User: The target is a YybH family protein from Pseudoteredinibacter.

Target sequence: MKMLKMITISAMTFLLGSSLAFAELTLHQTIDKHNNVLAEAIMQGDIERLSDSHAYTDDAYVYAPSTPTVHGKENIREFWEGVIQAGAKHVSLEIHDVHNSGELAYAVGTLRFVDTSGQASDSRYLLVFKKDGEQWKLHLDMWTPSVTSK

Starting minibinder: SFFFFFLSDFEQELFFEVLVFFAEWYMENGMSSDDVEDLPEKAYEFSNKFAGGEDTFDFELDGKKFRATLENVEFDEDGDPEDLELKFEEIN

The predicted pose of the binder on its target:
Amino acid sequence: MKMLKMITISAMTFLLGSSLAFAELTLHQTIDKHNNVLAEAIMQGDIERLSDSHAYTDDAYVYAPSTPTVHGKENIREFWEGVIQAGAKHVSLEIHDVHNSGELAYAVGTLRFVDTSGQASDSRYLLVFKKDGEQWKLHLDMWTPSVTSK
Amino acid sequence: SFFFFFLSDFEQELFFEVLVFFAEWYMENGMSSDDVEDLPEKAYEFSNKFAGGEDTFDFELDGKKFRATLENVEFDEDGDPEDLELKFEEIN
């Protein structure tokens, strides 16, 4: 009786947990997915991995160093296609802080980028999300060189 | 807008810190997602004021008054900010 109860409870808990995980992505998982998709697309030169219709709001902004402000989802798609075509030897992102309240969220972290010539840079990044239905969409996407470690 | 492209490293650091403040404030105070759309212009205005030599800037968010104070700015040998403090406080 005791072992059968524990097995049943564990199996039921596992199935419910698995079902909930498939139904919704956490904000942290959404950020990880976005970061990983972009990093892999850039390093592999694979424009077809990029899907901006699920990542950005229609009126989003990208603020990149030495780059004109990129406004709107279609312009942001073109921006990332350019970055992917230029490529990189290494792209990695770390998430440091994630906060959300209601339909807004933000994340800060660090970015390491090694271009195709081998020139490395380290940046801090900021992501601001707006919730659209059940999906977190990226509204502000910014990075700037790390000033305290330069 | 082209504002971010022309920012110095110092202005970009201020822009970043101001955006973090506004994002945190919106999270804590439950403001609508529509309020987020003005963030870039507000952050640019703040960075310009501080880069222009002001060390204190009063502003309003959702009918409340705040004071931003830039303190202890130090520069490294390349002219980049090395040590700065940007403080925000609600005022009456």

All structures and outcomes here are computed predictions, untested by experiment.

What does the binder mutation E17->D do?

Reply: E17, in helix 1, forms a salt bridge with target R124. With aspartate, predicted binding is essentially unchanged. D17 makes the same bridge, so the shorter acid apparently still reaches. The starting sequence remains the working design.

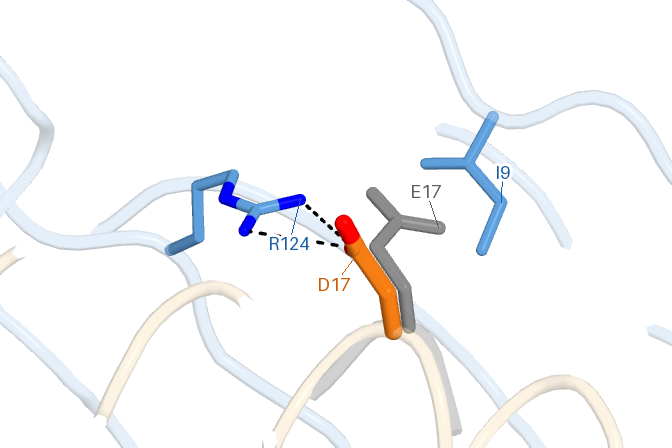
E17->D near target I9 and R124, with the old side chain gray, the new one orange and target residues blue. In every panel, a dashed line is a polar contact in that particular model; the description keeps to bonds found in a majority of the models.

User: What about F5->K, F15->Y and F16->Q together?

Reply: F5, in the N-terminal loop, lies against target S66, T67 and P68. In helix 1, F15 touches target Y63 and M142, while F16 covers R124, Y125, L126, M142 and T144. The variant is less likely to bind, by the model, and is dropped. It has no reliable placement on the target. Making these contacts more polar may be the cause, but no single mutation can be blamed.

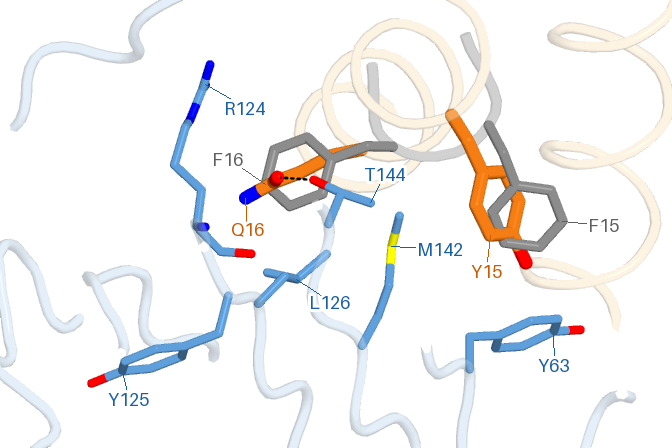
F16->Q and F15->Y with target Y63, R124, L126 and M142.

User: And S33->Y, in helix 2?

Reply: S33 rests against target K130. The modelled interaction stays about as strong. Y33 keeps that contact and adds a backbone hydrogen bond to K130, while binder S1 loses its bond to target T69. The ring seems tolerated, but is not kept.

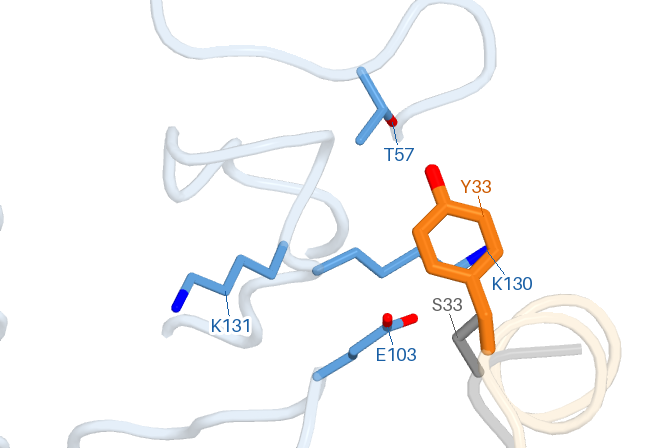
S33->Y with target E103, K130 and K131.

User: What happens with E82->D?

Reply: This loop residue only grazes target T148. Predicted binding holds level. D82 brushes target V147 and T148, probably too lightly to matter, and the working design stays.

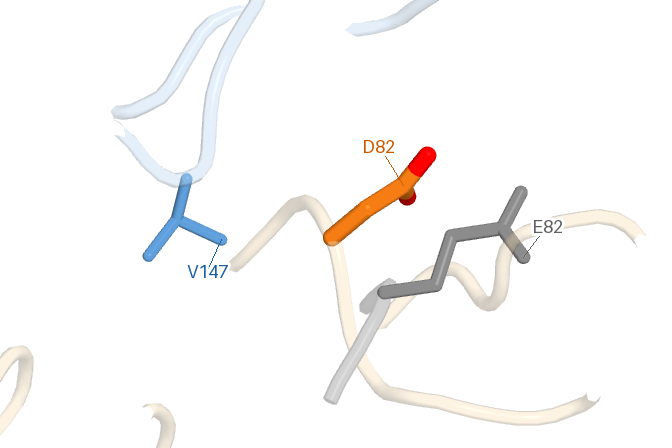
E82->D beside target V147.

User: How does F5->Y fare?

Reply: F5 lines the target loop from S66 to P68. The variant is expected to bind about equally well and is not adopted. Y5 touches the same residues, suggesting that the ring serves with or without a hydroxyl.

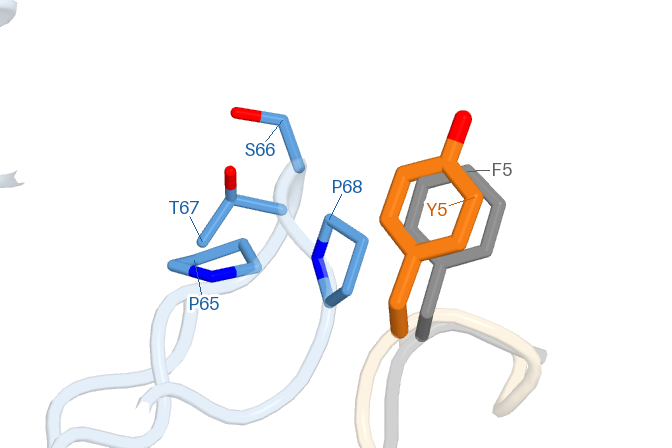
F5->Y with target P65 through P68.

User: And Q12->E, in helix 1?

Reply: Q12 hydrogen-bonds to target T144. This step leaves predicted binding much the same. E12 gives up the bond and leans on target P65, so that bond looks dispensable. The working design keeps glutamine.

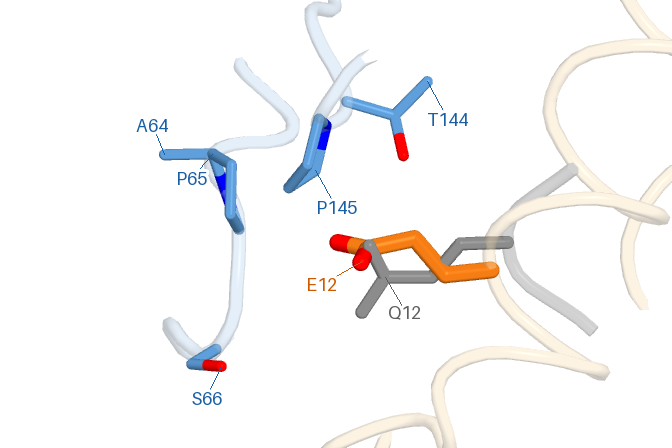
Q12->E with target P65, T144 and P145.

User: What if E13->Y, Y26->K and M27->L are combined?

Reply: All lie in helix 1. E13 forms a salt bridge with target R124 and touches V147, Y26 skims target L104, and M27 meets target N100, S101 and L104 through Y106. By the model, binding is about as likely as before. Y13 retains only V147, K26 has no lasting contact, and L27 adds target H99. Gains and losses could be cancelling, and none of the mutations is kept.

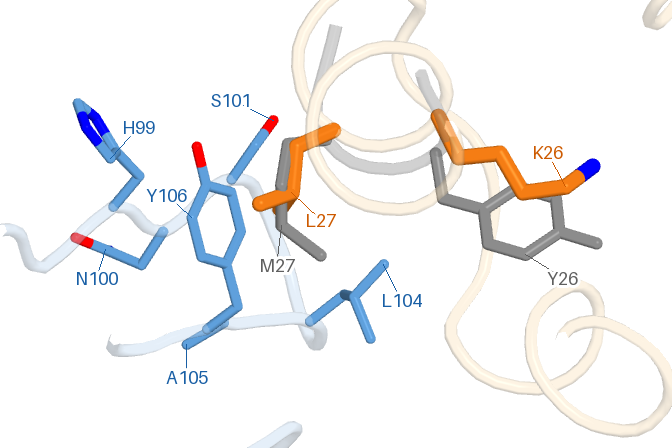
M27->L and Y26->K with target H99, S101, L104 and Y106.

User: What about E13->I alone?

Reply: Again the starting point is a glutamate contacting target R124 and V147. The variant is predicted to bind far more tightly and becomes the working design. I13 loses the salt bridge but sits against target P145 and V147. Binder D9 and Q12 also reach P145, though some contacts farther away lapse. A branched hydrophobic side chain probably suits this proline and valine patch. The earlier tyrosine, alongside other mutations, does not reach P145.

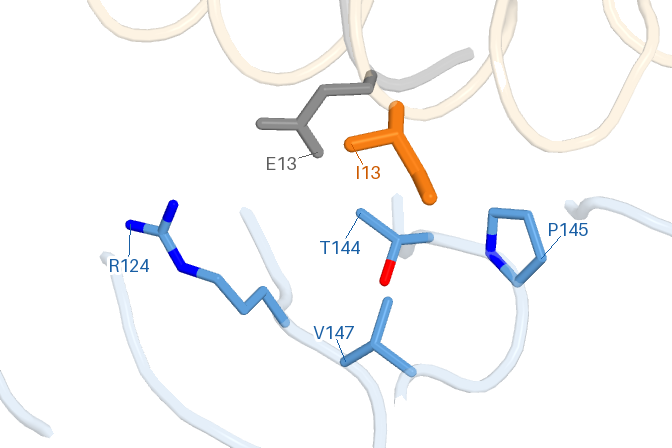
E13->I with target R124, P145 and V147.

User: What do F5->Y, D9->F and E17->M do together?

Reply: F5 lies along target S66 to P68, D9 in helix 1 touches target P145, and E17 pairs with target R124. Predicted binding is sharply reduced, and the set is discarded. No dependable bound arrangement emerges. Since F5->Y is neutral in the starting design, bulk at position 9 or loss of the remaining bridge to R124 is the likelier cause, though neither is isolated.

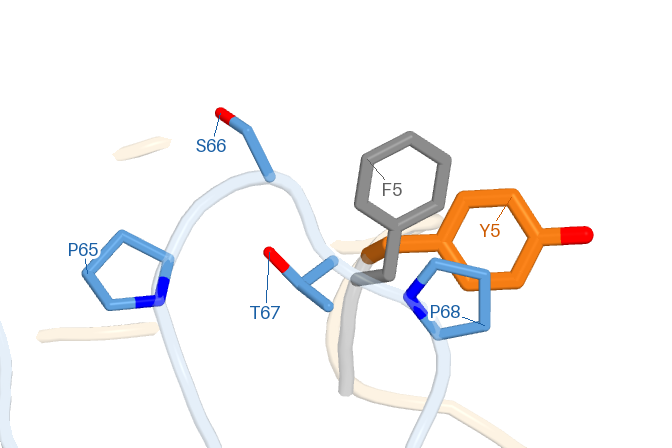
F5->Y with target S66, T67 and P68.

User: And F16->I?

Reply: F16 spans target R124, Y125, L126, M142 and T144. The modelled interaction gets much weaker, so phenylalanine stays. I16 touches the same residues, so its list of partners does not explain the drop. A broad, flat ring may cover this strand surface more fully than a branched side chain can.

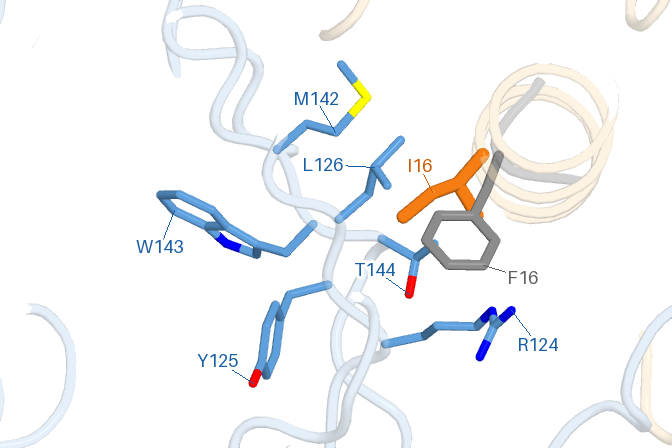
F16->I with target R124, Y125, L126, M142 and T144.

User: What does L19->Q change?

Reply: L19, in helix 1, sits against target L126. The variant is expected to be a far weaker binder and is set aside. Q19 leaves L126 for target M142, and several other contacts rearrange. Placing a polar amide among these hydrophobic side chains is probably costly.

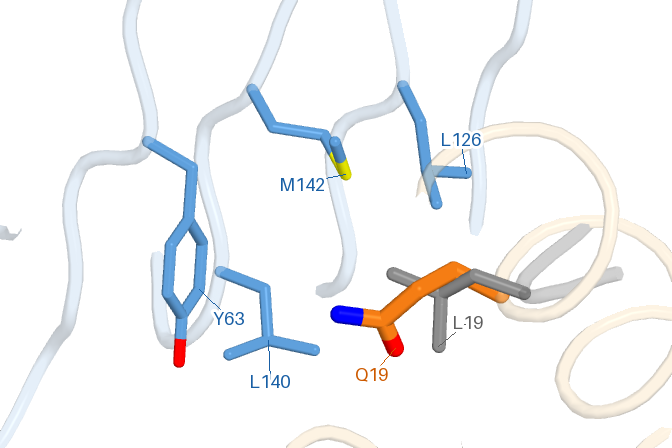
L19->Q with target Y63, L126, L140 and M142.

User: How about M27->V?

Reply: In the working design, M27 touches target L104, A105 and Y106, with a backbone hydrogen bond to S101. Predicted binding is improved, and the mutation is carried forward with I13. V27 keeps those contacts and adds target H99 and N100. The binder shifts, bringing its F6 onto target S66 and T67 and taking its F4 off Y63, A64 and M142. Leucine also reaches H99 in the earlier combination without a net gain, so valine's compactness or the shift may matter more than that contact.

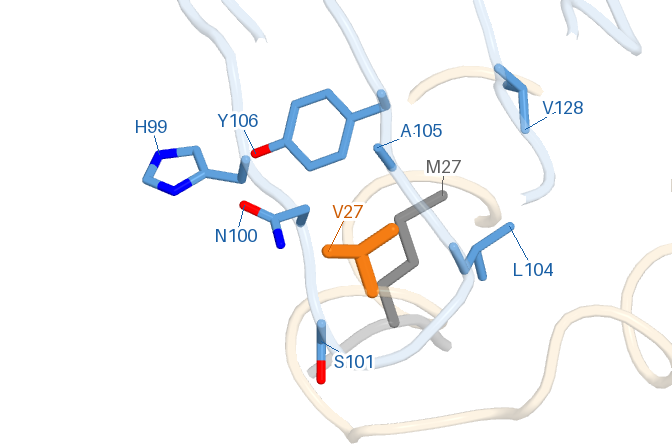
M27->V with target H99, N100, L104 and Y106.

User: And F16->Q by itself?

Reply: F16 still covers target R124 through L126, M142 and T144. This variant is predicted to bind much more weakly and is not kept. Q16 hydrogen-bonds to the R124 backbone and retains M142 and T144, but loses Y125 and L126 as the binder moves. Together with the isoleucine result, this suggests the site needs a large aromatic surface.

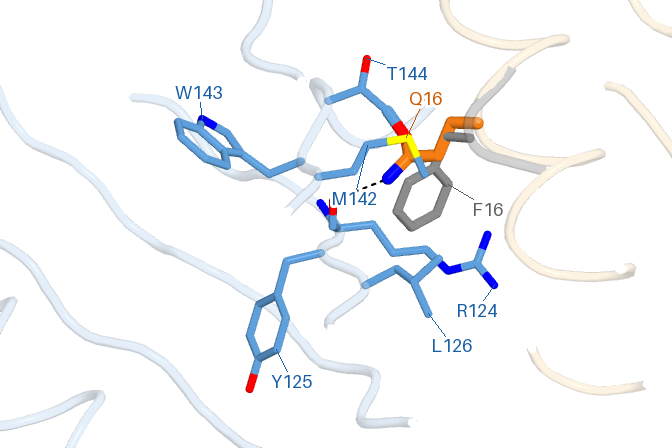
F16->Q with target R124, Y125, L126, M142 and T144.

User: What comes of F3->D, F4->Y and E24->K?

Reply: Loop residues F3 and F4 make only glancing contact with target T69, and E24 in helix 1 rests on target Y106. The modelled interaction gets stronger, and all three join the working design.

The binder shifts again. D3 meets target P68 and hydrogen-bonds to the side chain and backbone of T69. Y4 nestles against target Y63, A64, P65 and M142, with a backbone hydrogen bond to T69 and a bond to the backbone of W143. K24 keeps Y106 and forms a salt bridge with target D97. Binder F5 also replaces F6 at target S66 and T67. Better loop anchoring and the new charge pair may both help, but their shares cannot be separated.

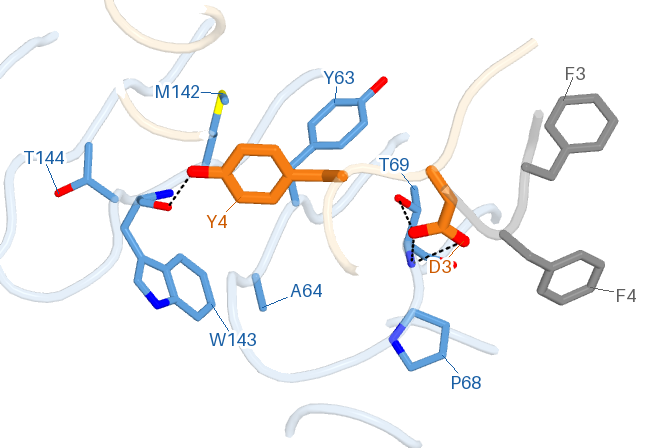
F4->Y and F3->D with target Y63, P68, T69, M142 and W143.

User: And E85->D?

Reply: E85, in strand 3, has no persistent contact with the target. Predicted binding is about the same. D85 makes none either, which probably explains the result, and the working design stays.

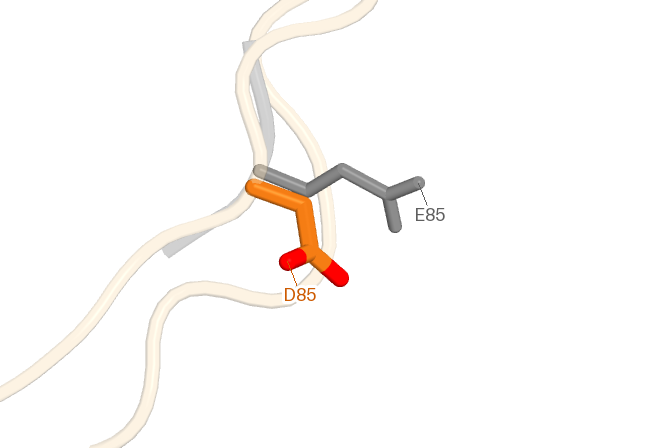
E85->D, with no target residue near enough to draw.

User: Which design is best overall, and what does this target want?

Reply: The best carries F3->D, F4->Y, E13->I, E24->K and M27->V. It is expected to be a far stronger binder than the start, and its interface is confidently modelled.

Its sequence is: SFDYFFLSDFEQILFFEVLVFFAKWYVENGMSSDDVEDLPEKAYEFSNKFAGGEDTFDFELDGKKFRATLENVEFDEDGDPEDLELKFEEIN

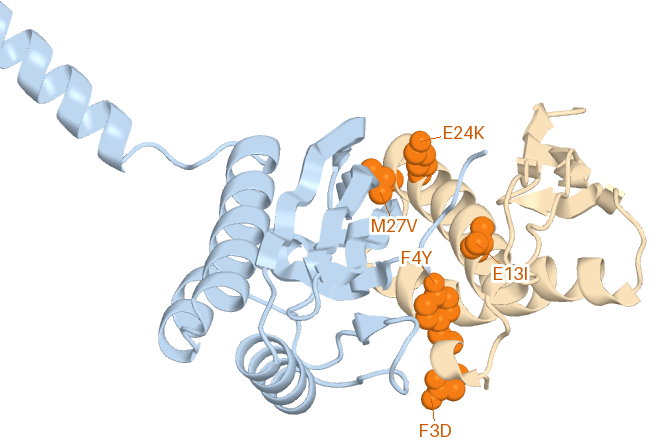
The final complex, with the target pale blue, the binder pale orange and side chains that differ from the start as orange spheres.

The predictions favor a hydrophobic face on binder helix 1: phenylalanine at 16 and leucine at 19 over target L126 and M142, isoleucine at 13 against target P145, and compact valine at 27 beside target H99 and Y106.

Around that face, they favor binder D3, Y4 and K24 as a group, supplying hydrogen bonds to target T69 and W143 and a positive charge opposite D97. Either acid at binder position 17 pairs with target R124, and either phenylalanine or tyrosine at 5 suits the target's S66 to P68 loop.

They argue against replacing the ring at binder position 16, putting a polar side chain at 19, or combining bulk at 9 with loss of the acid at 17.